# Nanobody replacements against Imm1

The target is the immunity protein Imm1 from *Thauera*.

Target sequence: MVFKFILALLTNDVLASFLMKWNVQWSDWNSVFERNVATSNEAFTLLDEVRDTAKIPAIVEFFNHEGVSLGIGIGREKTVLTFQKSNDPPYFISIGESNSSGTTTFCYGTEESEYLERNLVDLDSGFRAVQEFLLSGEMPRTLQWEML

Starting nanobody, numbered sequentially along the chain: QVQLQESGGGLVQAGGSLRLSCAASGRTFSIKAIGWFRQAPGKEREFVATIGWSGGRTYYTDSVKGRFTISRDNAKNTVYLQMNSLKPDDTAVYYCAALHRYLTITPDPSYYNYWGQGTQVTVSS

Folding the sequences together gives this model.
């Protein structure tokens, strides 16, 4: 924590932007957390750290510098994914195989938000989609999506 | 993080043998499987073999079956690739890679999250 704060203060914004590939954000009820990652190793290490340390299940969002983002739910037995091509609509959510009308929650923007069980996918599918996004910057093609 | 270090590469005559090692360190509980991949100059990285980190099934590409054996030593956090009956076509940089614990084992290198630096294997005719 302190090292990242010091590094951000010692480097100019241009240099930091050149080295950064993704800005990653998540939250709990009290705080918004943020980290920059540049590699798949760093991204997946961060996802493990969030699972291990988060107080409640959370959406972890990966933003590129153009505002394209992928979100993934961390902390439950299944996950949900979201995608957007810009800060503006349309927004997309994953489609799973459940026929249930139930819901689950993930924290987003410091609030627990409900997600339909029909939109949940298994962790394998979710983590494959994260890797696909990290490599291409595009909507992962290994999932089915619907517009919100 | 997970860190991987390969060793054991070198020059060998056709028909000879080498044993590659892949030592894992860091968050090793995050590993589902270790795979070996190889890349010859001008070619895409290709799957060679994989083994589950906690034990279980091994998988091999067809061209190495019966000649290569993948194994692990849990006490040393190390995976080995025993390569016998080597052919000039086996010449490549060999990489070990780790698949994240939530993923299903796959021969597709694009899904492996952690990579070693590579070790050169050269088989002379």

All structures and binding outcomes here are computational predictions, and none has been measured.

## What do serine in place of Arg27 and isoleucine in place of Tyr111 do?

This mutant is predicted to weaken binding relative to the starting nanobody, which remains the baseline. Arg27, in CDR1, forms a salt bridge with target Asp52, while Tyr111, in CDR3, rests against target Arg128 and Gln131. Losing the charge or the ring could explain the result, but the mutant has no reliable modelled position on Imm1.

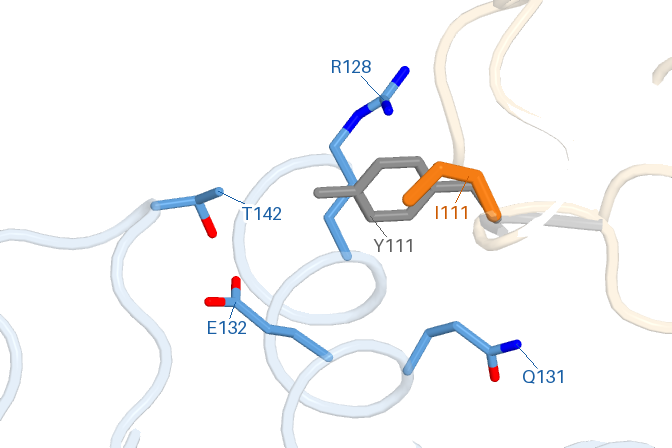
Isoleucine in place of Tyr111 is overlaid on the baseline pose near target Arg128 and Gln131, with the old side chain gray, the new one orange and target residues blue. Here and below, any dashes link polar atoms that lie close in one sampled model; the text goes by what most predictions agree on, which may be fewer bonds.

## How does phenylalanine in place of both Leu103 and Tyr111 fare?

The pair is expected to hurt. In CDR3, Leu103 lies against target Asp124, Phe127 and Arg128, where a ring may be too bulky, and position 111 loses its hydroxyl. With the mutant's pose uncertain, neither replacement can be singled out.

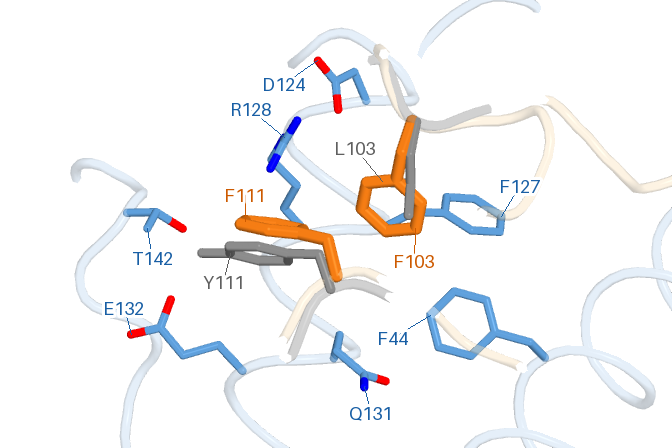
Phenylalanines in place of Leu103 and Tyr111 are overlaid on the baseline pose near target Phe127, Arg128 and Gln131.

## What about phenylalanine in place of both Leu103 and Tyr112?

These replacements are predicted to diminish binding. Tyr112, in CDR3, only grazes target Gln131. Phe103 is shared with the previous mutant and so is a plausible cause, though it is never tested alone and the new contacts are unresolved.

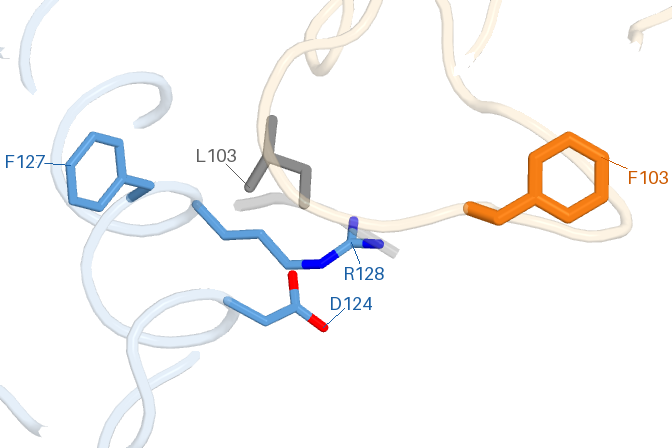
Phenylalanine in place of Leu103 is overlaid on the baseline pose near target Asp124, Phe127 and Arg128.

## What follows from proline in place of Tyr102 and threonine in place of Pro107?

This CDR3 pair is predicted to destabilize the complex. Tyr102 hydrogen-bonds to target Arg51 and lies against it, Leu123 and Phe127, whereas Pro107 makes no lasting contact. No dependable pose emerges, but proline lacks both the aromatic ring and a backbone NH, and moving a proline may reshape the loop.

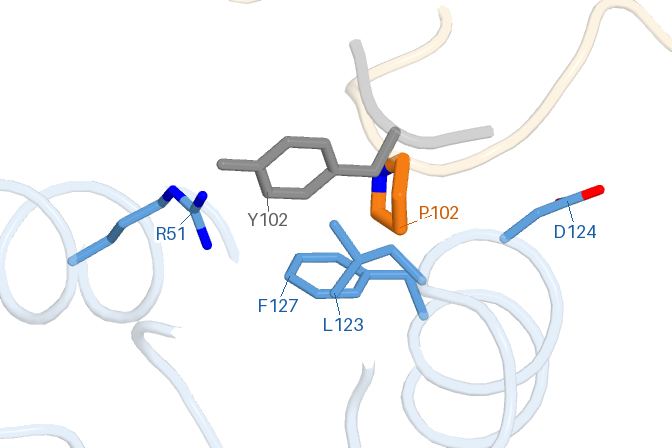
Proline in place of Tyr102 is overlaid on the baseline pose near target Arg51, Leu123 and Phe127.

## Does arginine in place of both Thr106 and Tyr111 help?

No, it is expected to hurt. In CDR3, Thr106 brushes target Arg128 and Tyr111 leans on it. New positive charges near that arginine might be repelled, although the mutant cannot be placed well enough to tell.

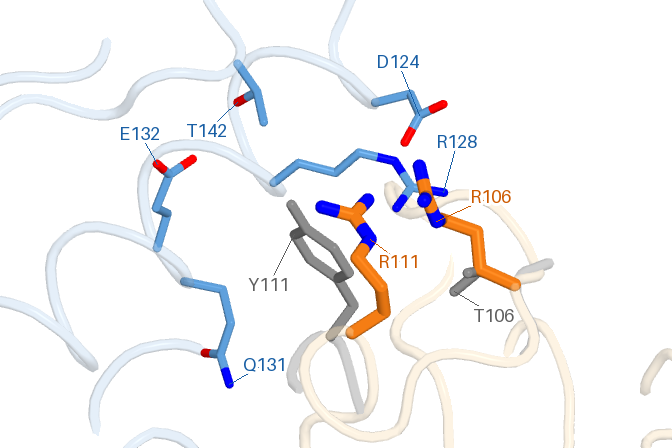
Arginines in place of Thr106 and Tyr111 are overlaid on the baseline pose near target Asp124, Arg128 and Glu132.

## How do phenylalanine in place of Tyr111 and isoleucine in place of Tyr114 affect binding?

They are predicted to weaken it. Tyr114, at the end of CDR3, sits against target Asn41, and the mutant's own contacts are uncertain. Every replacement of Tyr111 so far accompanies a setback, suggesting that tyrosine suits this site, but each comes with a second change.

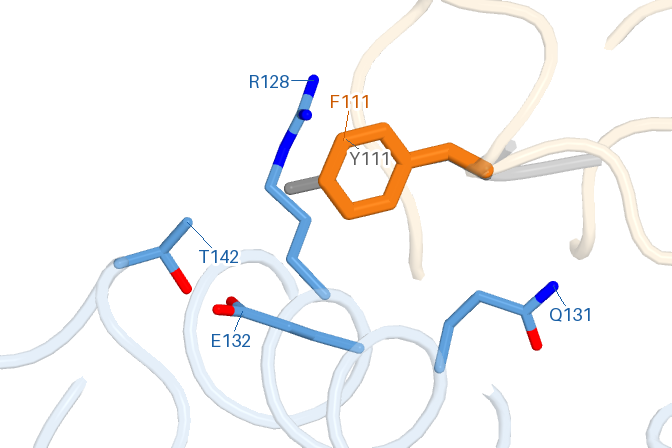
Phenylalanine in place of Tyr111 appears with target Arg128, Gln131 and Glu132.

## What happens with tyrosine in place of Ser30 and phenylalanine in place of Tyr102?

The mutant is predicted to diminish binding, so the starting nanobody is still the baseline. Ser30, in CDR1, hydrogen-bonds to target Asp48, as Tyr102 does to target Arg51. Added bulk at 30 and a missing hydroxyl at 102 could disrupt these bonds, but there is no trustworthy pose to check.

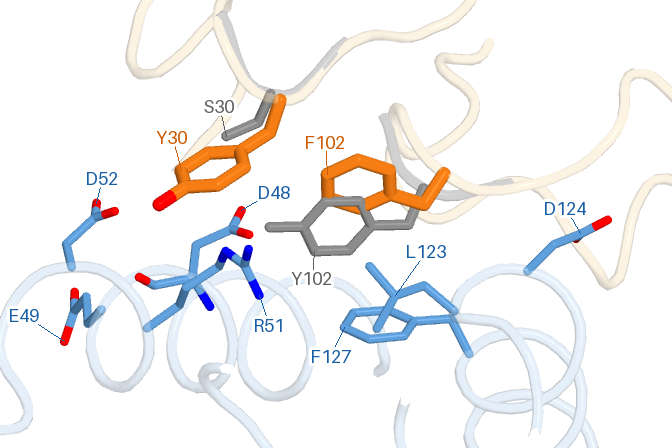
Tyrosine in place of Ser30 and phenylalanine in place of Tyr102 are overlaid on the baseline pose near target Asp48 and Arg51.

## What does isoleucine in place of Leu103 do?

This single replacement is predicted to strengthen binding greatly and becomes the baseline. Ile103 keeps leucine's contacts with target Phe127 and Arg128 but leaves Asp124, while nanobody Tyr114 gains contact with target Phe44. The two side chains are equal in size, so shape is the likely explanation: branching nearer the backbone may seat CDR3 better against the target's helices.

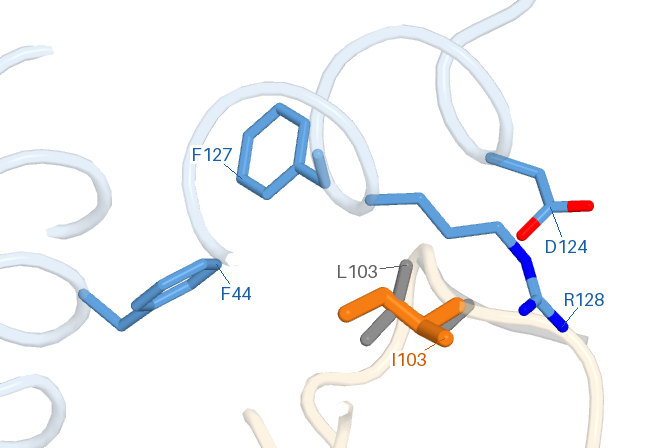
Isoleucine in place of Leu103 appears with target Phe44, Asp124, Phe127 and Arg128.

## Do glutamate in place of Pro109 and methionine in place of Ser110 help?

Yes, they are expected to help, and both CDR3 replacements are kept. Met110 preserves the backbone hydrogen bond to target Gln131 and reaches Glu132 and Leu135, a plausible benefit of a longer, nonpolar side chain. Position 109 has no stable contact before or after, though it could contribute through loop shape.

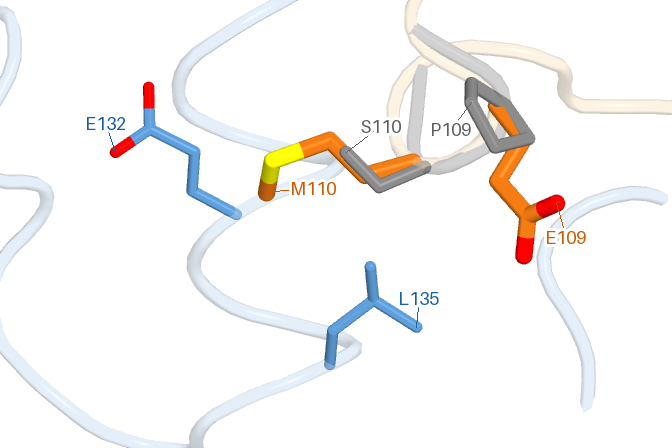
Glutamate in place of Pro109 and methionine in place of Ser110 appear with target Glu132 and Leu135.

## What about methionine in place of Phe29 and glutamate in place of Thr104?

Together they are predicted to stabilize the complex, and they join the baseline. In CDR1, position 29 loses its faint contact with target Arg51 and Asp52. In CDR3, Glu104 retains backbone hydrogen bonds to target Asp124 and Arg128, but trades threonine's additional bond to Asp124 for packing. These contacts do not readily explain the gain, particularly with two acids now adjacent.

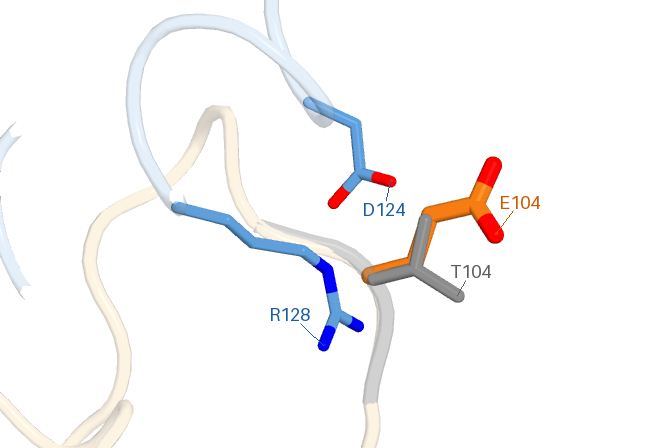
Glutamate in place of Thr104 appears with target Asp124 and Arg128.

## How do threonine in place of Glu104 and phenylalanine in place of Met110 fare?

This mutant is predicted to weaken binding and is dropped. Thr104 regains its hydrogen bond to target Asp124, and Phe110 keeps methionine's contacts while also pressing against target Gln131. Nothing in those contacts accounts for the loss, which could come from either replacement.

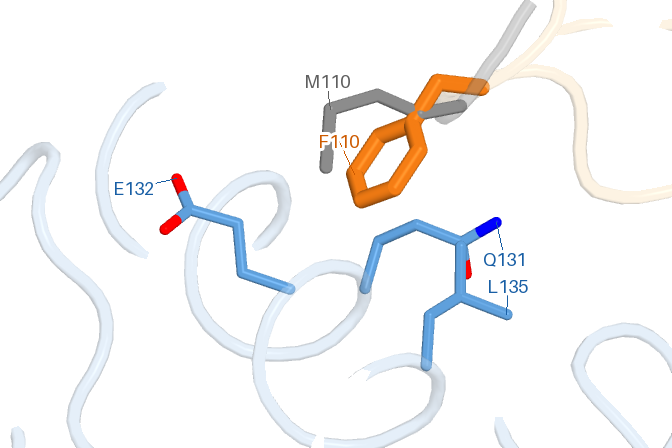
Phenylalanine in place of Met110 appears with target Gln131, Glu132 and Leu135.

## What follows from phenylalanine in place of Tyr102 and lysine in place of Asn113?

The pair is predicted to destabilize the complex severely, so the baseline stands. Asn113, in CDR3, links two target helices through a backbone hydrogen bond with Asn41, contact with Phe44 and a hydrogen bond to Gln131. A long, charged lysine may fit poorly there, and Phe102 lacks the hydroxyl for bonding to target Arg51. Without a credible pose, both explanations remain tentative.

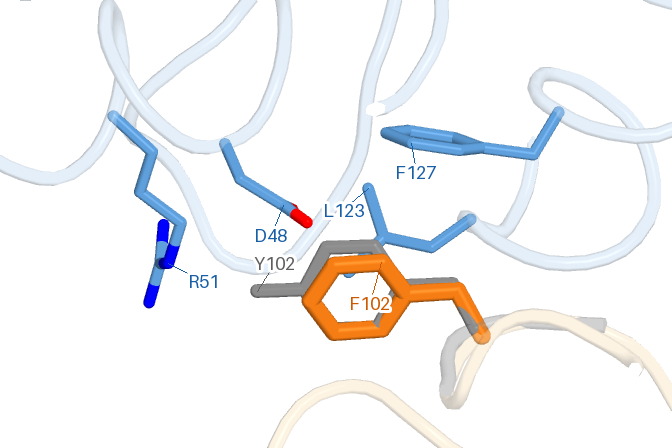
Phenylalanine in place of Tyr102 is overlaid on the baseline pose near target Arg51, Leu123 and Phe127.

## What does glutamate in place of Arg101 do?

Predicted binding is essentially unchanged, and the baseline stays. Reversing this CDR3 charge turns an unfavorable pairing with target Arg51 into a salt bridge. However, Glu101 is close to the negative target Asp48, and nanobody Arg27 now approaches target Arg51, so attraction and repulsion may cancel.

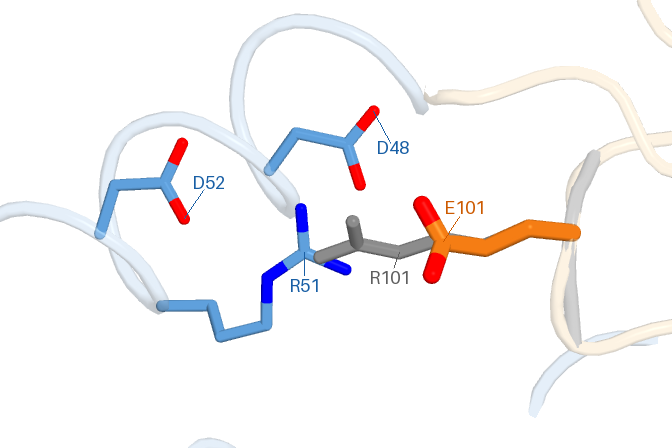
Glutamate in place of Arg101 appears with target Asp48, Arg51 and Asp52.

## What happens with aspartate in place of Gly55, glutamate in place of Arg101 and asparagine in place of Tyr102?

The trio is predicted to boost binding and becomes the baseline. Asn102 gives up tyrosine's contacts with target Arg51, stays against Leu123 and Phe127, and adds a backbone-to-backbone hydrogen bond with Asp124. Glu101 makes the same charge trade as before, and position 55, in CDR2, has no persistent contact either way. Since Glu101 alone changes little, the new backbone bond is a plausible contributor, though Asn102 is not tested separately.

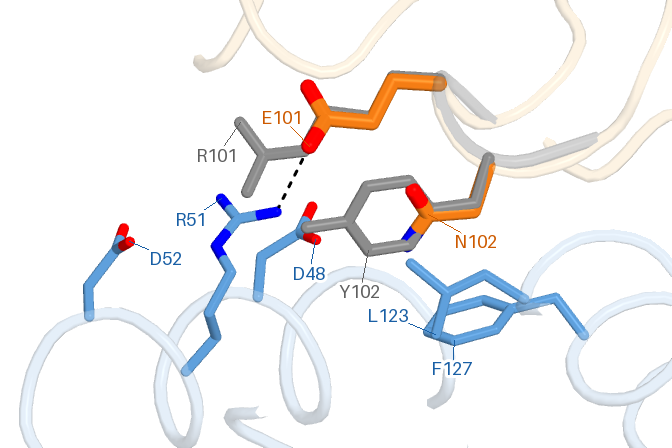
Glutamate in place of Arg101 and asparagine in place of Tyr102 appear with target Asp48, Arg51, Leu123 and Phe127.

## Do tyrosine in place of Arg27 and asparagine in place of Tyr114 help?

They are expected to hurt, and neither is kept. Tyr27 only skims target Asp48, Arg51 and Asp52, losing the salt bridge, while Asn114 holds target Asn41 but loses Phe44. Nanobody Ser30 and Asn113 also lose their hydrogen bonds to target Asp48 and Gln131, respectively. These losses probably outweigh a new contact between Asn113 and target Ser40.

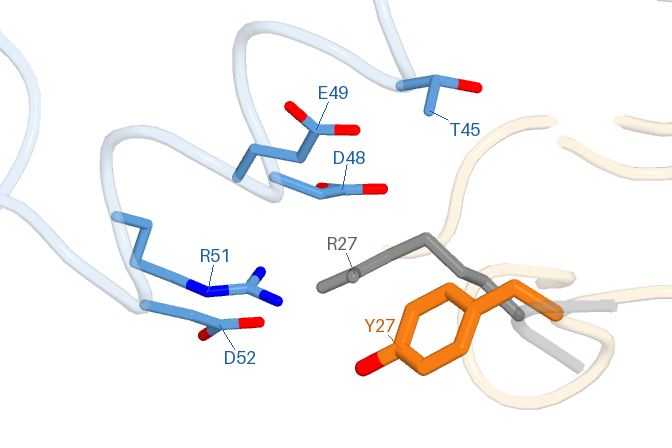
Tyrosine in place of Arg27 appears with target Asp48, Arg51 and Asp52.

## What Imm1 wants from a binder

The best design carries Met29, Asp55, Glu101, Asn102, Ile103, Glu104, Glu109 and Met110, and is predicted to bind far more strongly than the starting nanobody.

Final sequence: QVQLQESGGGLVQAGGSLRLSCAASGRTMSIKAIGWFRQAPGKEREFVATIGWSDGRTYYTDSVKGRFTISRDNAKNTVYLQMNSLKPDDTAVYYCAALHENIEITPDEMYYNYWGQGTQVTVSS

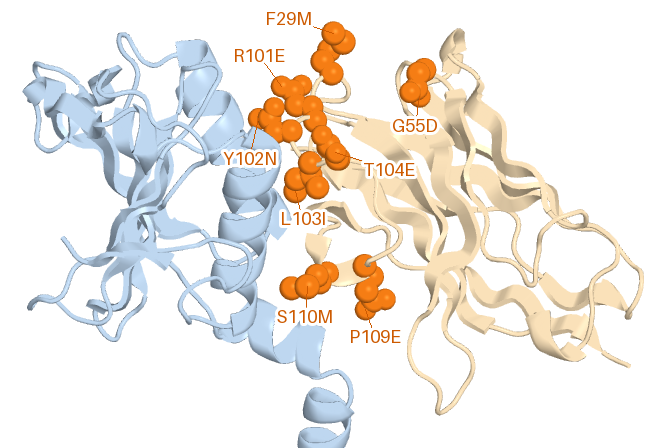
The final complex shows Imm1 in pale blue and the nanobody in pale orange, with replaced side chains as orange spheres.

The predictions favor a CDR3 that spans the helices bearing target Phe44 and Phe127, with nanobody His100 touching both rings. The clearest preference is for a branched, nonpolar isoleucine at 103. Beside it, Asn102 and Glu104 offer backbone hydrogen bonds to target Asp124, while flexible Met110 reaches target Leu135, though all three are supported only by combined replacements.

The models also favor keeping positive Arg27 for target Asp52, small polar Ser30 for target Asp48, Asn113's amide for target Gln131, and tyrosines at 111 and 114. In the final complex, Tyr111 also hydrogen-bonds to target Glu132.

On the evidence of paired replacements, the predictions disfavor phenylalanine at nanobody positions 102, 103, 110 and 111, proline at 102, and positive charges at 111 and 113. A new salt bridge alone is not necessarily expected to help where target Asp48, Arg51 and Asp52 put opposite charges close together.